# Reading a mixed-charge surface: an antibody against a putative maleylacetoacetate isomerase

Some protein surfaces ask for one thing, such as grease or opposite charge. This one asked for several at once. Lysine and arginine shared the footprint with glutamate and aspartate, methionine and leucine lay between them, and the chain's C-terminal tail formed one edge. A side chain that suited one neighbor could easily offend the next.

The target was a putative maleylacetoacetate isomerase from the bacterium Xenorhabdus bovienii, and the sequence used may be one domain of it. The binder was an antibody Fv, with a heavy chain (HC) and a light chain (LC). The structures are models, and every verdict on binding comes from a computed judgment of the interface, not from an experiment.

Target sequence: MTTPSSDSQKKNWYAHWIKVGLGAVERLLEKNNSGNYCVGDQVTLADCFLIPQWANALRMECELSHYPRCQKVYQHCSALPEFIVAAPENQPGFIAP

Starting antibody: VH: EVQLVESGGGLIQPGGSLRLSCVVSGFKFKDAWMSWIRQAPGKGLEWVSVIYGDTLTHYADSVKGRFTISRDSSQNTLYLQMNSLRAEDTAVYYCARLQRGSHAWGQGTLVTVSS VL: DIQMTQSPSPLSASVGDRVTITCQASQDVRFFLNWYQQKPGKAPKLLIHDADDLQAGVPSRFSGSGSGTDFTFTISSLQPEDIATYYCQQKQRPPRTFGGGTKVEIK

Co-folded model of the target and the binder:
Amino acid sequence: MTTPSSDSQKKNWYAHWIKVGLGAVERLLEKNNSGNYCVGDQVTLADCFLIPQWANALRMECELSHYPRCQKVYQHCSALPEFIVAAPENQPGFIAP
Amino acid sequence: EVQLVESGGGLIQPGGSLRLSCVVSGFKFKDAWMSWIRQAPGKGLEWVSVIYGDTLTHYADSVKGRFTISRDSSQNTLYLQMNSLRAEDTAVYYCARLQRGSHAWGQGTLVTVSS
Amino acid sequence: DIQMTQSPSPLSASVGDRVTITCQASQDVRFFLNWYQQKPGKAPKLLIHDADDLQAGVPSRFSGSGSGTDFTFTISSLQPEDIATYYCQQKQRPPRTFGGGTKVEIK
Repeated sequence: MTTPSSDSQKKNWYAHWIKVGLGAVERLLEKNNSGNYCVGDQVTLADCFLIPQWANALRMECELSHYPRCQKVYQHCSALPEFIVAAPENQPGFIAP
Repeated sequence: EVQLVESGGGLIQPGGSLRLSCVVSGFKFKDAWMSWIRQAPGKGLEWVSVIYGDTLTHYADSVKGRFTISRDSSQNTLYLQMNSLRAEDTAVYYCARLQRGSHAWGQGTLVTVSS
Repeated sequence: DIQMTQSPSPLSASVGDRVTITCQASQDVRFFLNWYQQKPGKAPKLLIHDADDLQAGVPSRFSGSGSGTDFTFTISSLQPEDIATYYCQQKQRPPRTFGGGTKVEIK
């Protein structure tokens, strides 16, 4: 896949790859029968990567109905104090969409 | 055809409460992320609230603590519960699905808050 | 909150003119910015999403550019049906604030 030649093509390409990545995570979460977290019952590095990518997909107003397990993890984790506090102004880890 | 139909607007005194409804059709409402946007007469657009899924919500500071966004997916209906209404809440309230490539807005419902 | 400042407002132009509207964000919003058209009595219509992505069915005379804090919306050749108020909106973070609007009129 080649990089698009215009700014609008770059954003469409980016939205595509975010959704491809979310699809891969969704399949892994389904295979592992995951619940409120990507892994087990505690926040892990997997959640720290998923949450920002889901937030960017929301900023891009992507259609996300095909990723219900990712959505459940995002809904649970983004409400946790750890994620809310860790996303102050200019904090790169988590910024609410 | 996607349709969003707002209702529940009207005249209310300051301090009162109203619940707005938005009945949707023509798309998969379950898990759709939905928004309320308002426009005071003769003024610009103001973002009010968004709901993602069932429980993840955000609110403008001007309405936080007084307004609650919610949904009933079995009824294909989005709600905005508005409490402690103030004169500055007077506006046309639009319900919207703001999805990439396919925005849809209702026609709006007028809320007037005045003595 | 991220403040969005639009200019000019209002704007008068002749049919066929190139019209340019600017939008400045008080903080970096990357490319997460939409442009809307609103005609009197109607709900807003999305024209451009993510700074420069033209919506399907929107005429090619409409375009957008910019990133970060400075954004431009352009109508390459103004048509009579383009009389409307235009709004920018940032989607970087809640509240997803709108600019104050630019009313475009035919002189």

Residues are numbered sequentially along each chain, not by an antibody scheme. Those marked HC or LC belong to the binder; unmarked ones belong to the target. Each mutant was compared with the reference, the best design so far.

In the starting model, HC Arg100 reached Asn12 and Met60, LC Lys91 paired with Glu61, and LC Phe31 and LC Phe32 covered Met60 and its basic neighbors.

## The rim: CDR-H1, CDR-H2 and the C-terminal tail

The first mutant carried HC Asp31 to Phe, in CDR-H1, and LC Arg93 to Thr, in CDR-L3. It was predicted to bind about as well as the reference, which stayed unchanged. HC Asp31 had only grazed Gln71, whereas Phe31 lay against Ser65, Pro68 and Gln71. LC Arg93 had rested on Ile95, and the shorter Thr made only slight contact there. Perhaps the gain on one side offset the loss on the other.

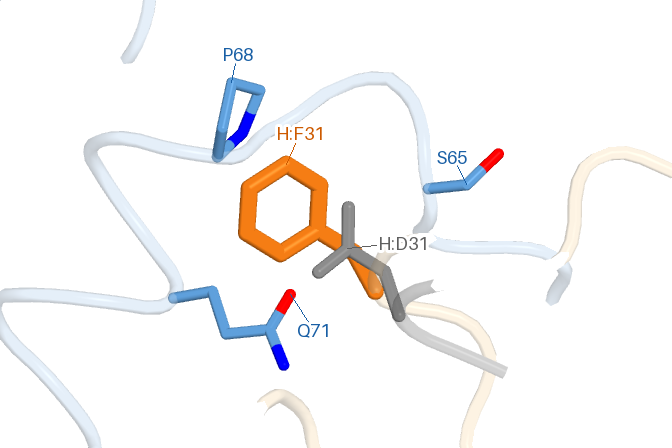
HC Asp31 to Phe, with the old side chain in gray, the new one in orange and target residues Ser65, Pro68 and Gln71 in blue. Only one of the repeated predictions is pictured each time, with dashes for its possible hydrogen bonds; a bond that most other predictions lack is treated as absent in the text.

Next came HC His58 to Trp, in CDR-H2, together with LC Arg93 to Val. This mutant was expected to be a weaker binder, and neither edit was kept. HC His58 had made slight contact with Ala96; Trp58 settled on nothing. LC Val93 also lost the contact with Ile95, probably because it is much shorter than Arg. Elsewhere, LC Asp53 gained a salt bridge with Lys11, but the hydrogen bonds from HC Arg100 and LC Lys91 to the target's backbone disappeared.

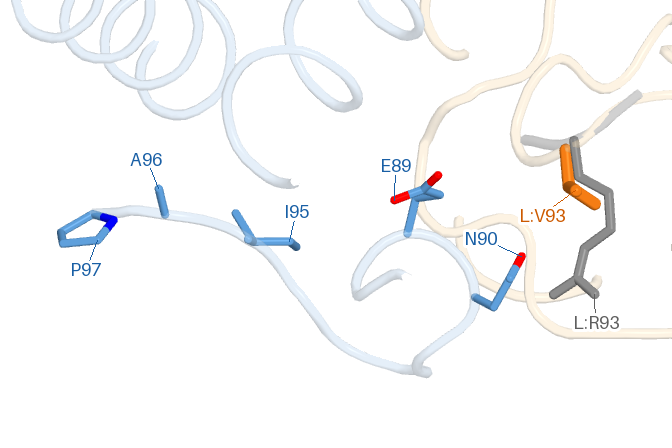
LC Arg93 to Val, shown with target residues Glu89, Asn90, Ile95, Ala96 and Pro97.

## Light-chain loops over Lys11 and Glu61

Another mutant combined LC Arg30 to Thr, in CDR-L1, with LC Lys91 to Glu, in CDR-L3. It was predicted to bind far worse, and the reference stood. LC Arg30 had hydrogen-bonded to Asn56 while sitting near the similarly charged Arg59. LC Lys91 had formed a salt bridge with Glu61 and a hydrogen bond to the backbone of Arg59. The model could not place the mutant reliably, so its new contacts cannot be read. A likely factor is that Glu91 would set a negative charge against Glu61.

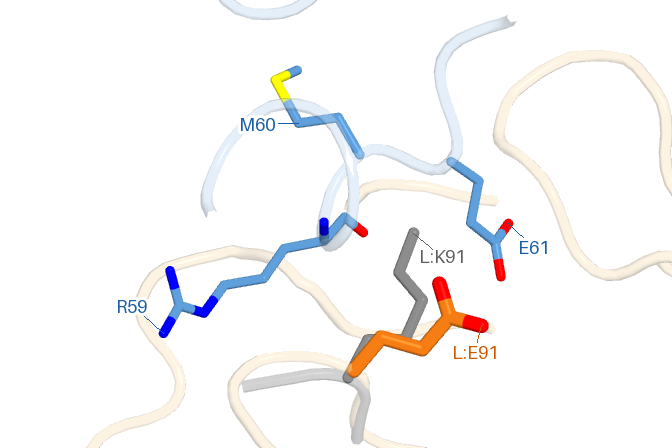
LC Lys91 to Glu, laid onto the earlier design's pose, with target residues Arg59, Met60 and Glu61.

LC Asp52 to Ser, in CDR-L2, was then paired with LC Pro94 to His, in CDR-L3. The modelled interface was essentially unchanged in quality, and the edits were not carried forward. LC Asp52 had bridged to Lys11 but sat near Asp7, another acid. Ser52 kept a hydrogen bond to Lys11, which may be why losing the charge cost little. LC Pro94 had rested on Ala96 and Pro97, while His94 only brushed Phe94 and Ala96. LC Asp53 also picked up a salt bridge with Lys11.

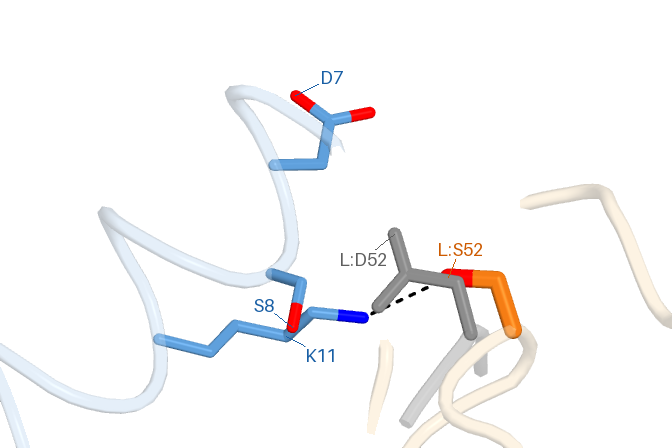
LC Asp52 to Ser, shown with target residues Asp7, Ser8 and Lys11.

A further mutant joined HC Tyr52 to Phe, in CDR-H2, and LC Phe31 to Arg, in CDR-L1. Its predicted affinity was level with the reference, which remained in place. HC Tyr52 had packed against Leu58; Phe52, still aromatic, covered Trp54, Leu58 and Gln71. LC Phe31 had lain over Lys11 and Met60, but Arg31 moved to Tyr14, plausibly because its positive charge gains nothing beside Lys11. Contacts from HC Trp33 to Glu61 and LC Asp50 to Lys11 were lost.

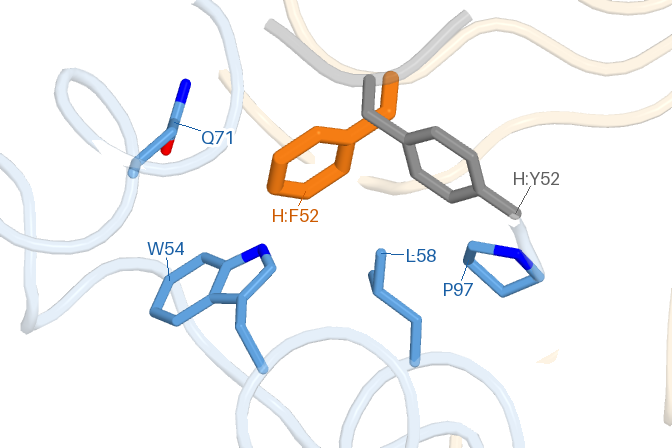
HC Tyr52 to Phe, shown with target residues Trp54, Leu58, Gln71 and Pro97.

## CDR-H1 and CDR-H3 around Glu61 and Cys62

HC Trp33 to His, in CDR-H1, was tried with HC Asp54 to Ser, in CDR-H2. The modelled interface improved, and both edits entered the reference. HC Trp33 had leaned on Leu58 and Glu61. His33 instead made a side-chain hydrogen bond to the backbone of Cys62, and a smaller polar ring may suit that spot better. Position 54 stayed marginal, shifting from light contact with Gln75 to light contact with Gln71. HC Tyr52 gained a hydrogen bond to the backbone of Pro97, and HC Leu98 now met Glu61. Since the edits came together, neither can claim the gain.

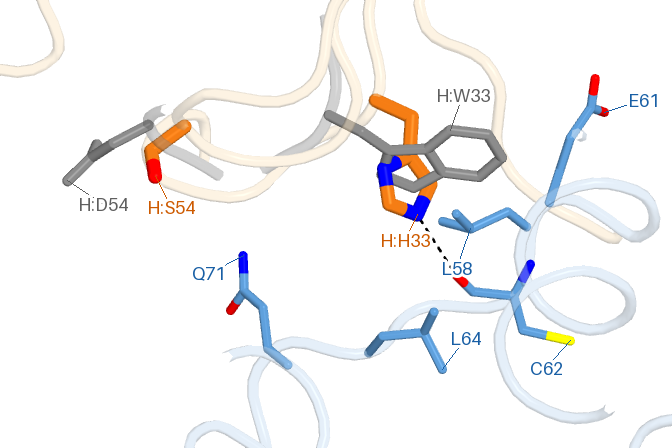
HC Trp33 to His and HC Asp54 to Ser, shown with target residues Leu58, Glu61, Cys62, Leu64 and Gln71.

On this new reference, HC His33 to Lys was combined with HC Arg100 to Tyr, in CDR-H3. The mutant was predicted to bind worse, so His33 and Arg100 stayed. Lys33 swapped the Cys62 bond for one to the backbone of Leu58 and touched Pro97. HC Arg100 had hydrogen-bonded to Asn12 and packed against Met60 and Cys62. Tyr100 kept the backbone pairing with Glu61 but lost those three partners, perhaps because it lacks arginine's long, charged side chain.

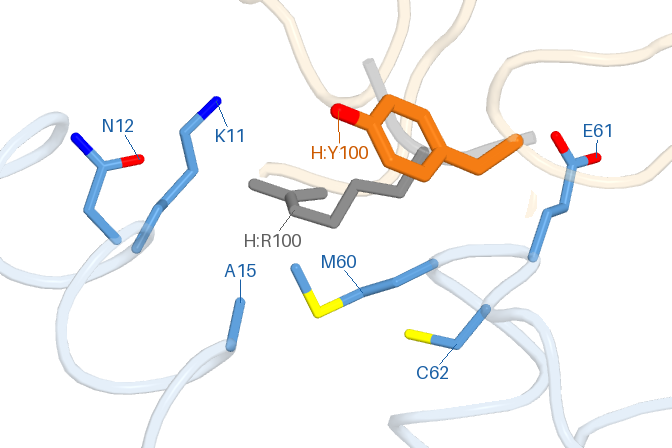
HC Arg100 to Tyr, shown with target residues Lys11, Asn12, Ala15, Met60, Glu61 and Cys62.

## Light-chain contacts with Asn12, Arg59 and Leu58

LC Asp53 to Asn, in CDR-L2, came with LC Gln92 to Glu, in CDR-L3. This mutant was expected to be a stronger binder and became the reference. LC Asp53 had only skimmed Ser8 and Asn12; Asn53 packed against Ser8 and hydrogen-bonded to Asn12. Glu92 kept the backbone hydrogen bond that Gln92 had made to Arg59 and added a salt bridge to it. Opposite charges offer a sensible reason for that new contact, though the two edits' shares of the gain cannot be separated.

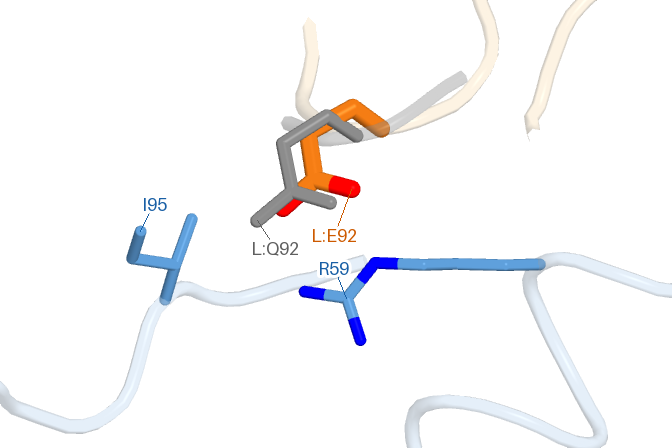
LC Gln92 to Glu, shown with target residues Arg59 and Ile95.

The next pair was HC Leu56 to Ile, in CDR-H2, and LC Arg96 to Pro, in CDR-L3. Together they were predicted to reduce affinity greatly, and neither was adopted. HC Leu56 had touched Leu58, Tyr74 and Gln75 only lightly, and Ile56 packed against Gln75. LC Arg96 had held the backbone of Leu58 through a hydrogen bond and Glu61 through a salt bridge. Pro96, with no charge to offer, held neither. That loss looks the likelier cause, but the pair was not tested apart.

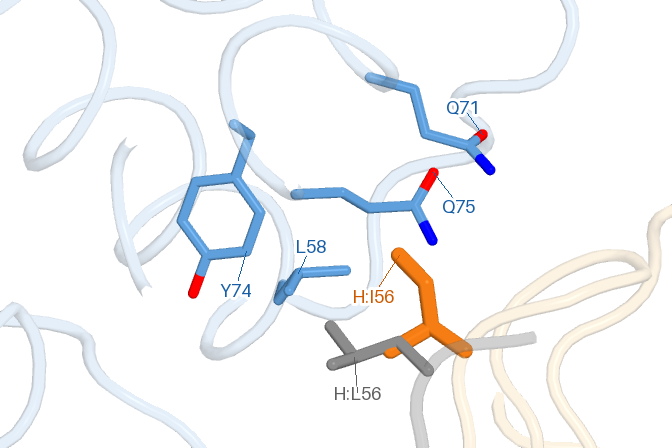
HC Leu56 to Ile, shown with target residues Leu58, Gln71, Tyr74 and Gln75.

## Aromatic and charged anchors across the center

HC Leu98 to Arg, in CDR-H3, was then joined to LC Phe31 to Leu. The modelled interface deteriorated sharply, and the reference was kept. Arg98 did form a salt bridge with Glu61, where Leu98 had simply packed. LC Phe31 had covered Lys11, Tyr14 and Met60, while Leu31 only grazed Lys11. Losing the aromatic ring may have hurt, but the contacts do not fully explain so large a drop.

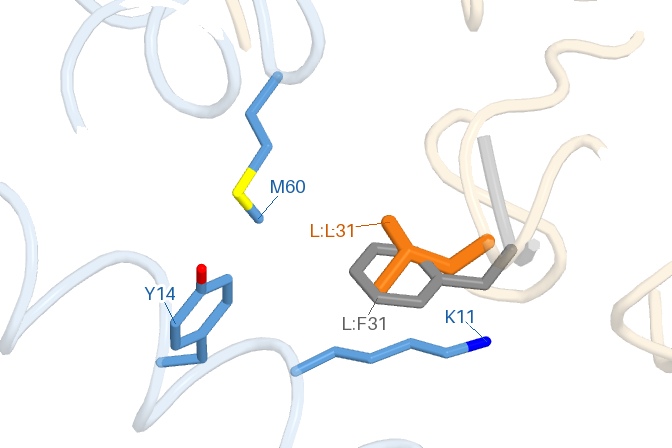
LC Phe31 to Leu, shown with target residues Lys11, Tyr14 and Met60.

Another mutant paired HC Tyr52 to Ile with LC Lys91 to Pro. It was predicted to bind far worse, and both original residues stayed. HC Tyr52 had packed against Leu58 and hydrogen-bonded to the backbone of Pro97. LC Lys91 had joined Glu61 and Arg59. Again the model gave no dependable placement, so the new contacts are unknown. Proline cannot supply lysine's positive charge to Glu61, which may account for part of the loss.

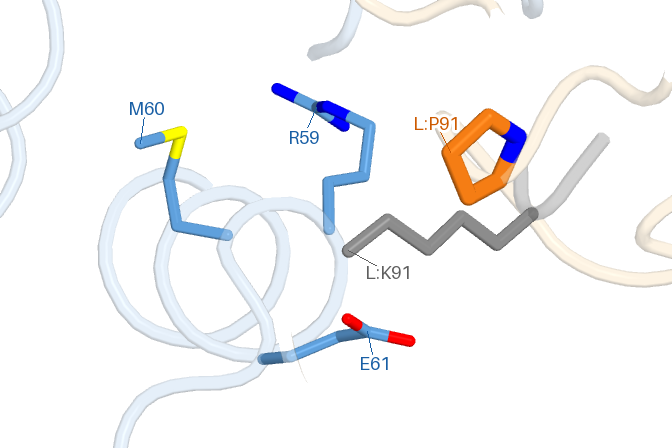
LC Lys91 to Pro, shown with target residues Arg59, Met60 and Glu61.

HC Arg100 to Val was tested alongside LC Pro94 to Val. The pair was expected to reduce affinity, and the reference did not change. Val100 kept the backbone pairing with Glu61 but gave up Asn12, Ala15, Met60 and Cys62, probably because it is too short and nonpolar to replace Arg. LC Val94 formed a backbone hydrogen bond with Ala96 but lost its packing against Pro97. HC His33 also let go of the Cys62 backbone.

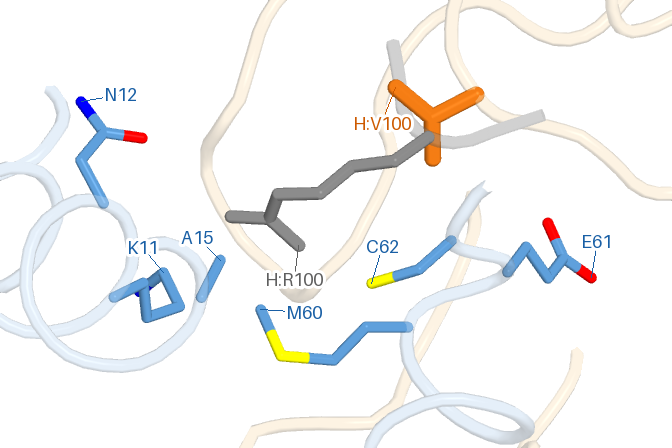
HC Arg100 to Val, shown with target residues Lys11, Asn12, Ala15, Met60, Glu61 and Cys62.

## Polar swaps from Cys62 to the tail

HC His33 to Asn accompanied LC Phe31 to Asp. This mutant was predicted to bind worse than the reference, which was retained. Asn33 lost the hydrogen bond to the Cys62 backbone and only skimmed Leu58, Cys62 and Leu64. LC Asp31 gained a salt bridge with Lys11 but gave up the packing against Tyr14 and Met60. One new charge pair apparently did not repay what the two rings had provided.

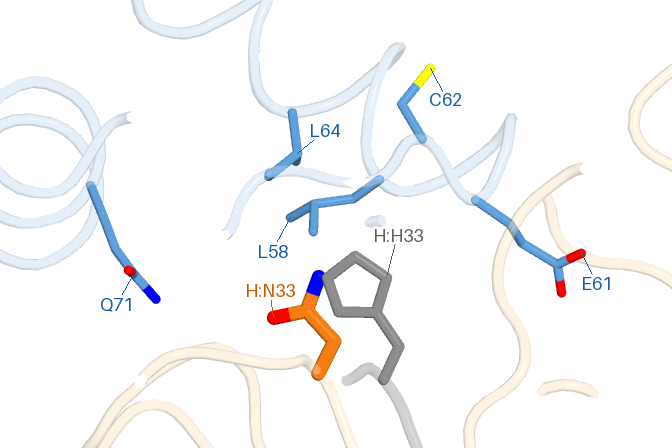
HC His33 to Asn, shown with target residues Leu58, Glu61, Cys62, Leu64 and Gln71.

LC Arg30 to Gln was matched with LC Pro94 to Gln. No real change in affinity was predicted, and neither edit was taken up. Gln30 lost the hydrogen bond to Asn56, though it also removed a positive charge from near Arg59. Gln94 still packed against Pro97 and added hydrogen bonds to the backbone of Ala96 and Pro97. These gains may have balanced the losses, including HC His33's packing against Glu61.

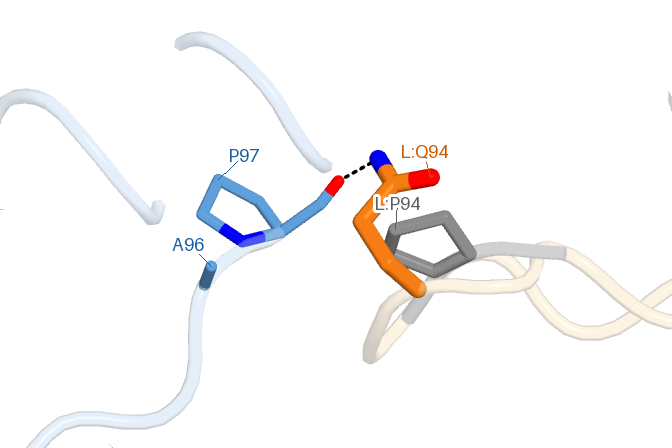
LC Pro94 to Gln, shown with target residues Ala96 and Pro97.

HC Thr55 to Gly, in CDR-H2, was made with HC Gln99 to Ala, in CDR-H3. The mutant was expected to bind about equally well, and the reference stayed as it was. Gly55, lacking a side chain, lost the hydrogen bond to Gln75, but the backbone of neighboring HC Ser54 formed one instead. At position 99, both Gln and Ala made only faint contact with Glu61.

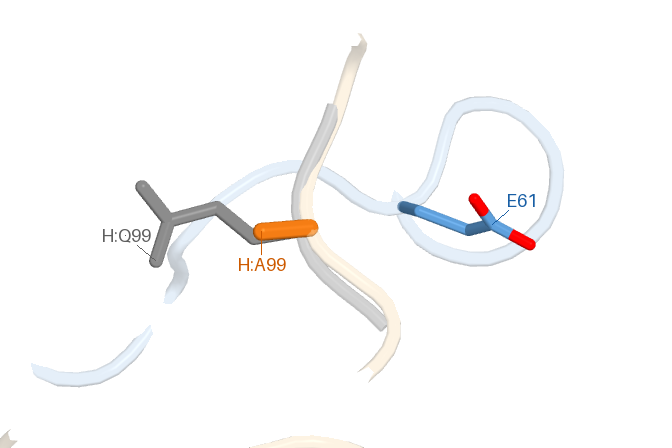
HC Gln99 to Ala, shown with target residue Glu61.

## The best design and what this target wants

That was the last mutant. The best design carried HC Trp33 to His, HC Asp54 to Ser, LC Asp53 to Asn and LC Gln92 to Glu. It was predicted to bind far better than the starting antibody, with moderate confidence in its modelled interface.

Best design: VH: EVQLVESGGGLIQPGGSLRLSCVVSGFKFKDAHMSWIRQAPGKGLEWVSVIYGSTLTHYADSVKGRFTISRDSSQNTLYLQMNSLRAEDTAVYYCARLQRGSHAWGQGTLVTVSS VL: DIQMTQSPSPLSASVGDRVTITCQASQDVRFFLNWYQQKPGKAPKLLIHDADNLQAGVPSRFSGSGSGTDFTFTISSLQPEDIATYYCQQKERPPRTFGGGTKVEIK

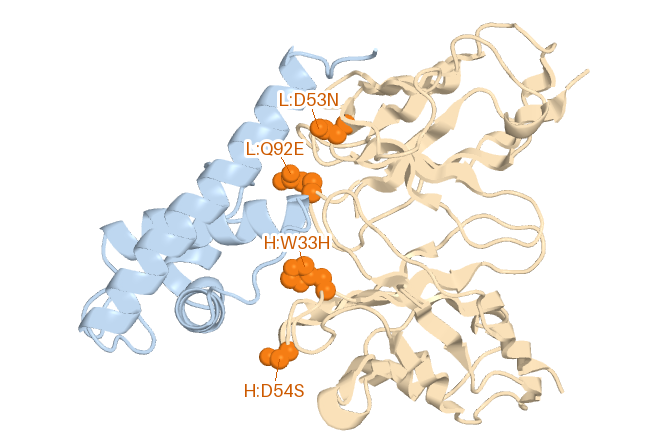
The whole complex, with the target in pale blue, the binder in pale orange and the side chains that differ from the start as orange spheres.

The predictions favor a binder that answers each charge with its opposite and keeps its central anchors. Facing Glu61, they favor Lys at LC 91: Glu and Pro there both came with large predicted losses. Arg at LC 96 also looks valuable, though only Pro was tried. HC 100 wants a long, basic Arg that reaches Asn12 and Met60; Tyr and Val both fell short. Every one of these edits had a partner, so the lessons are strong hints rather than isolated effects.

At HC 33, His fared better than Lys or Asn and was part of an improvement over Trp. HC 52 seems to want an aromatic ring, since Phe was tolerated and Ile came with a severe loss. LC 31 leans toward Phe, but less clearly: Leu and Asp accompanied losses, yet Arg did not. Glu at LC 92, facing Arg59, and Asn at LC 53, near Asn12, are favored as a pair.

The rim appears more forgiving. Changes at HC 31, HC 55, HC 99 and LC 30 could be absorbed in at least one pairing, as could Ser at LC 52 and His or Gln at LC 94. What to avoid is an acid facing Glu61, proline in place of a basic anchor, or the assumption that one new salt bridge will pay for lost packing.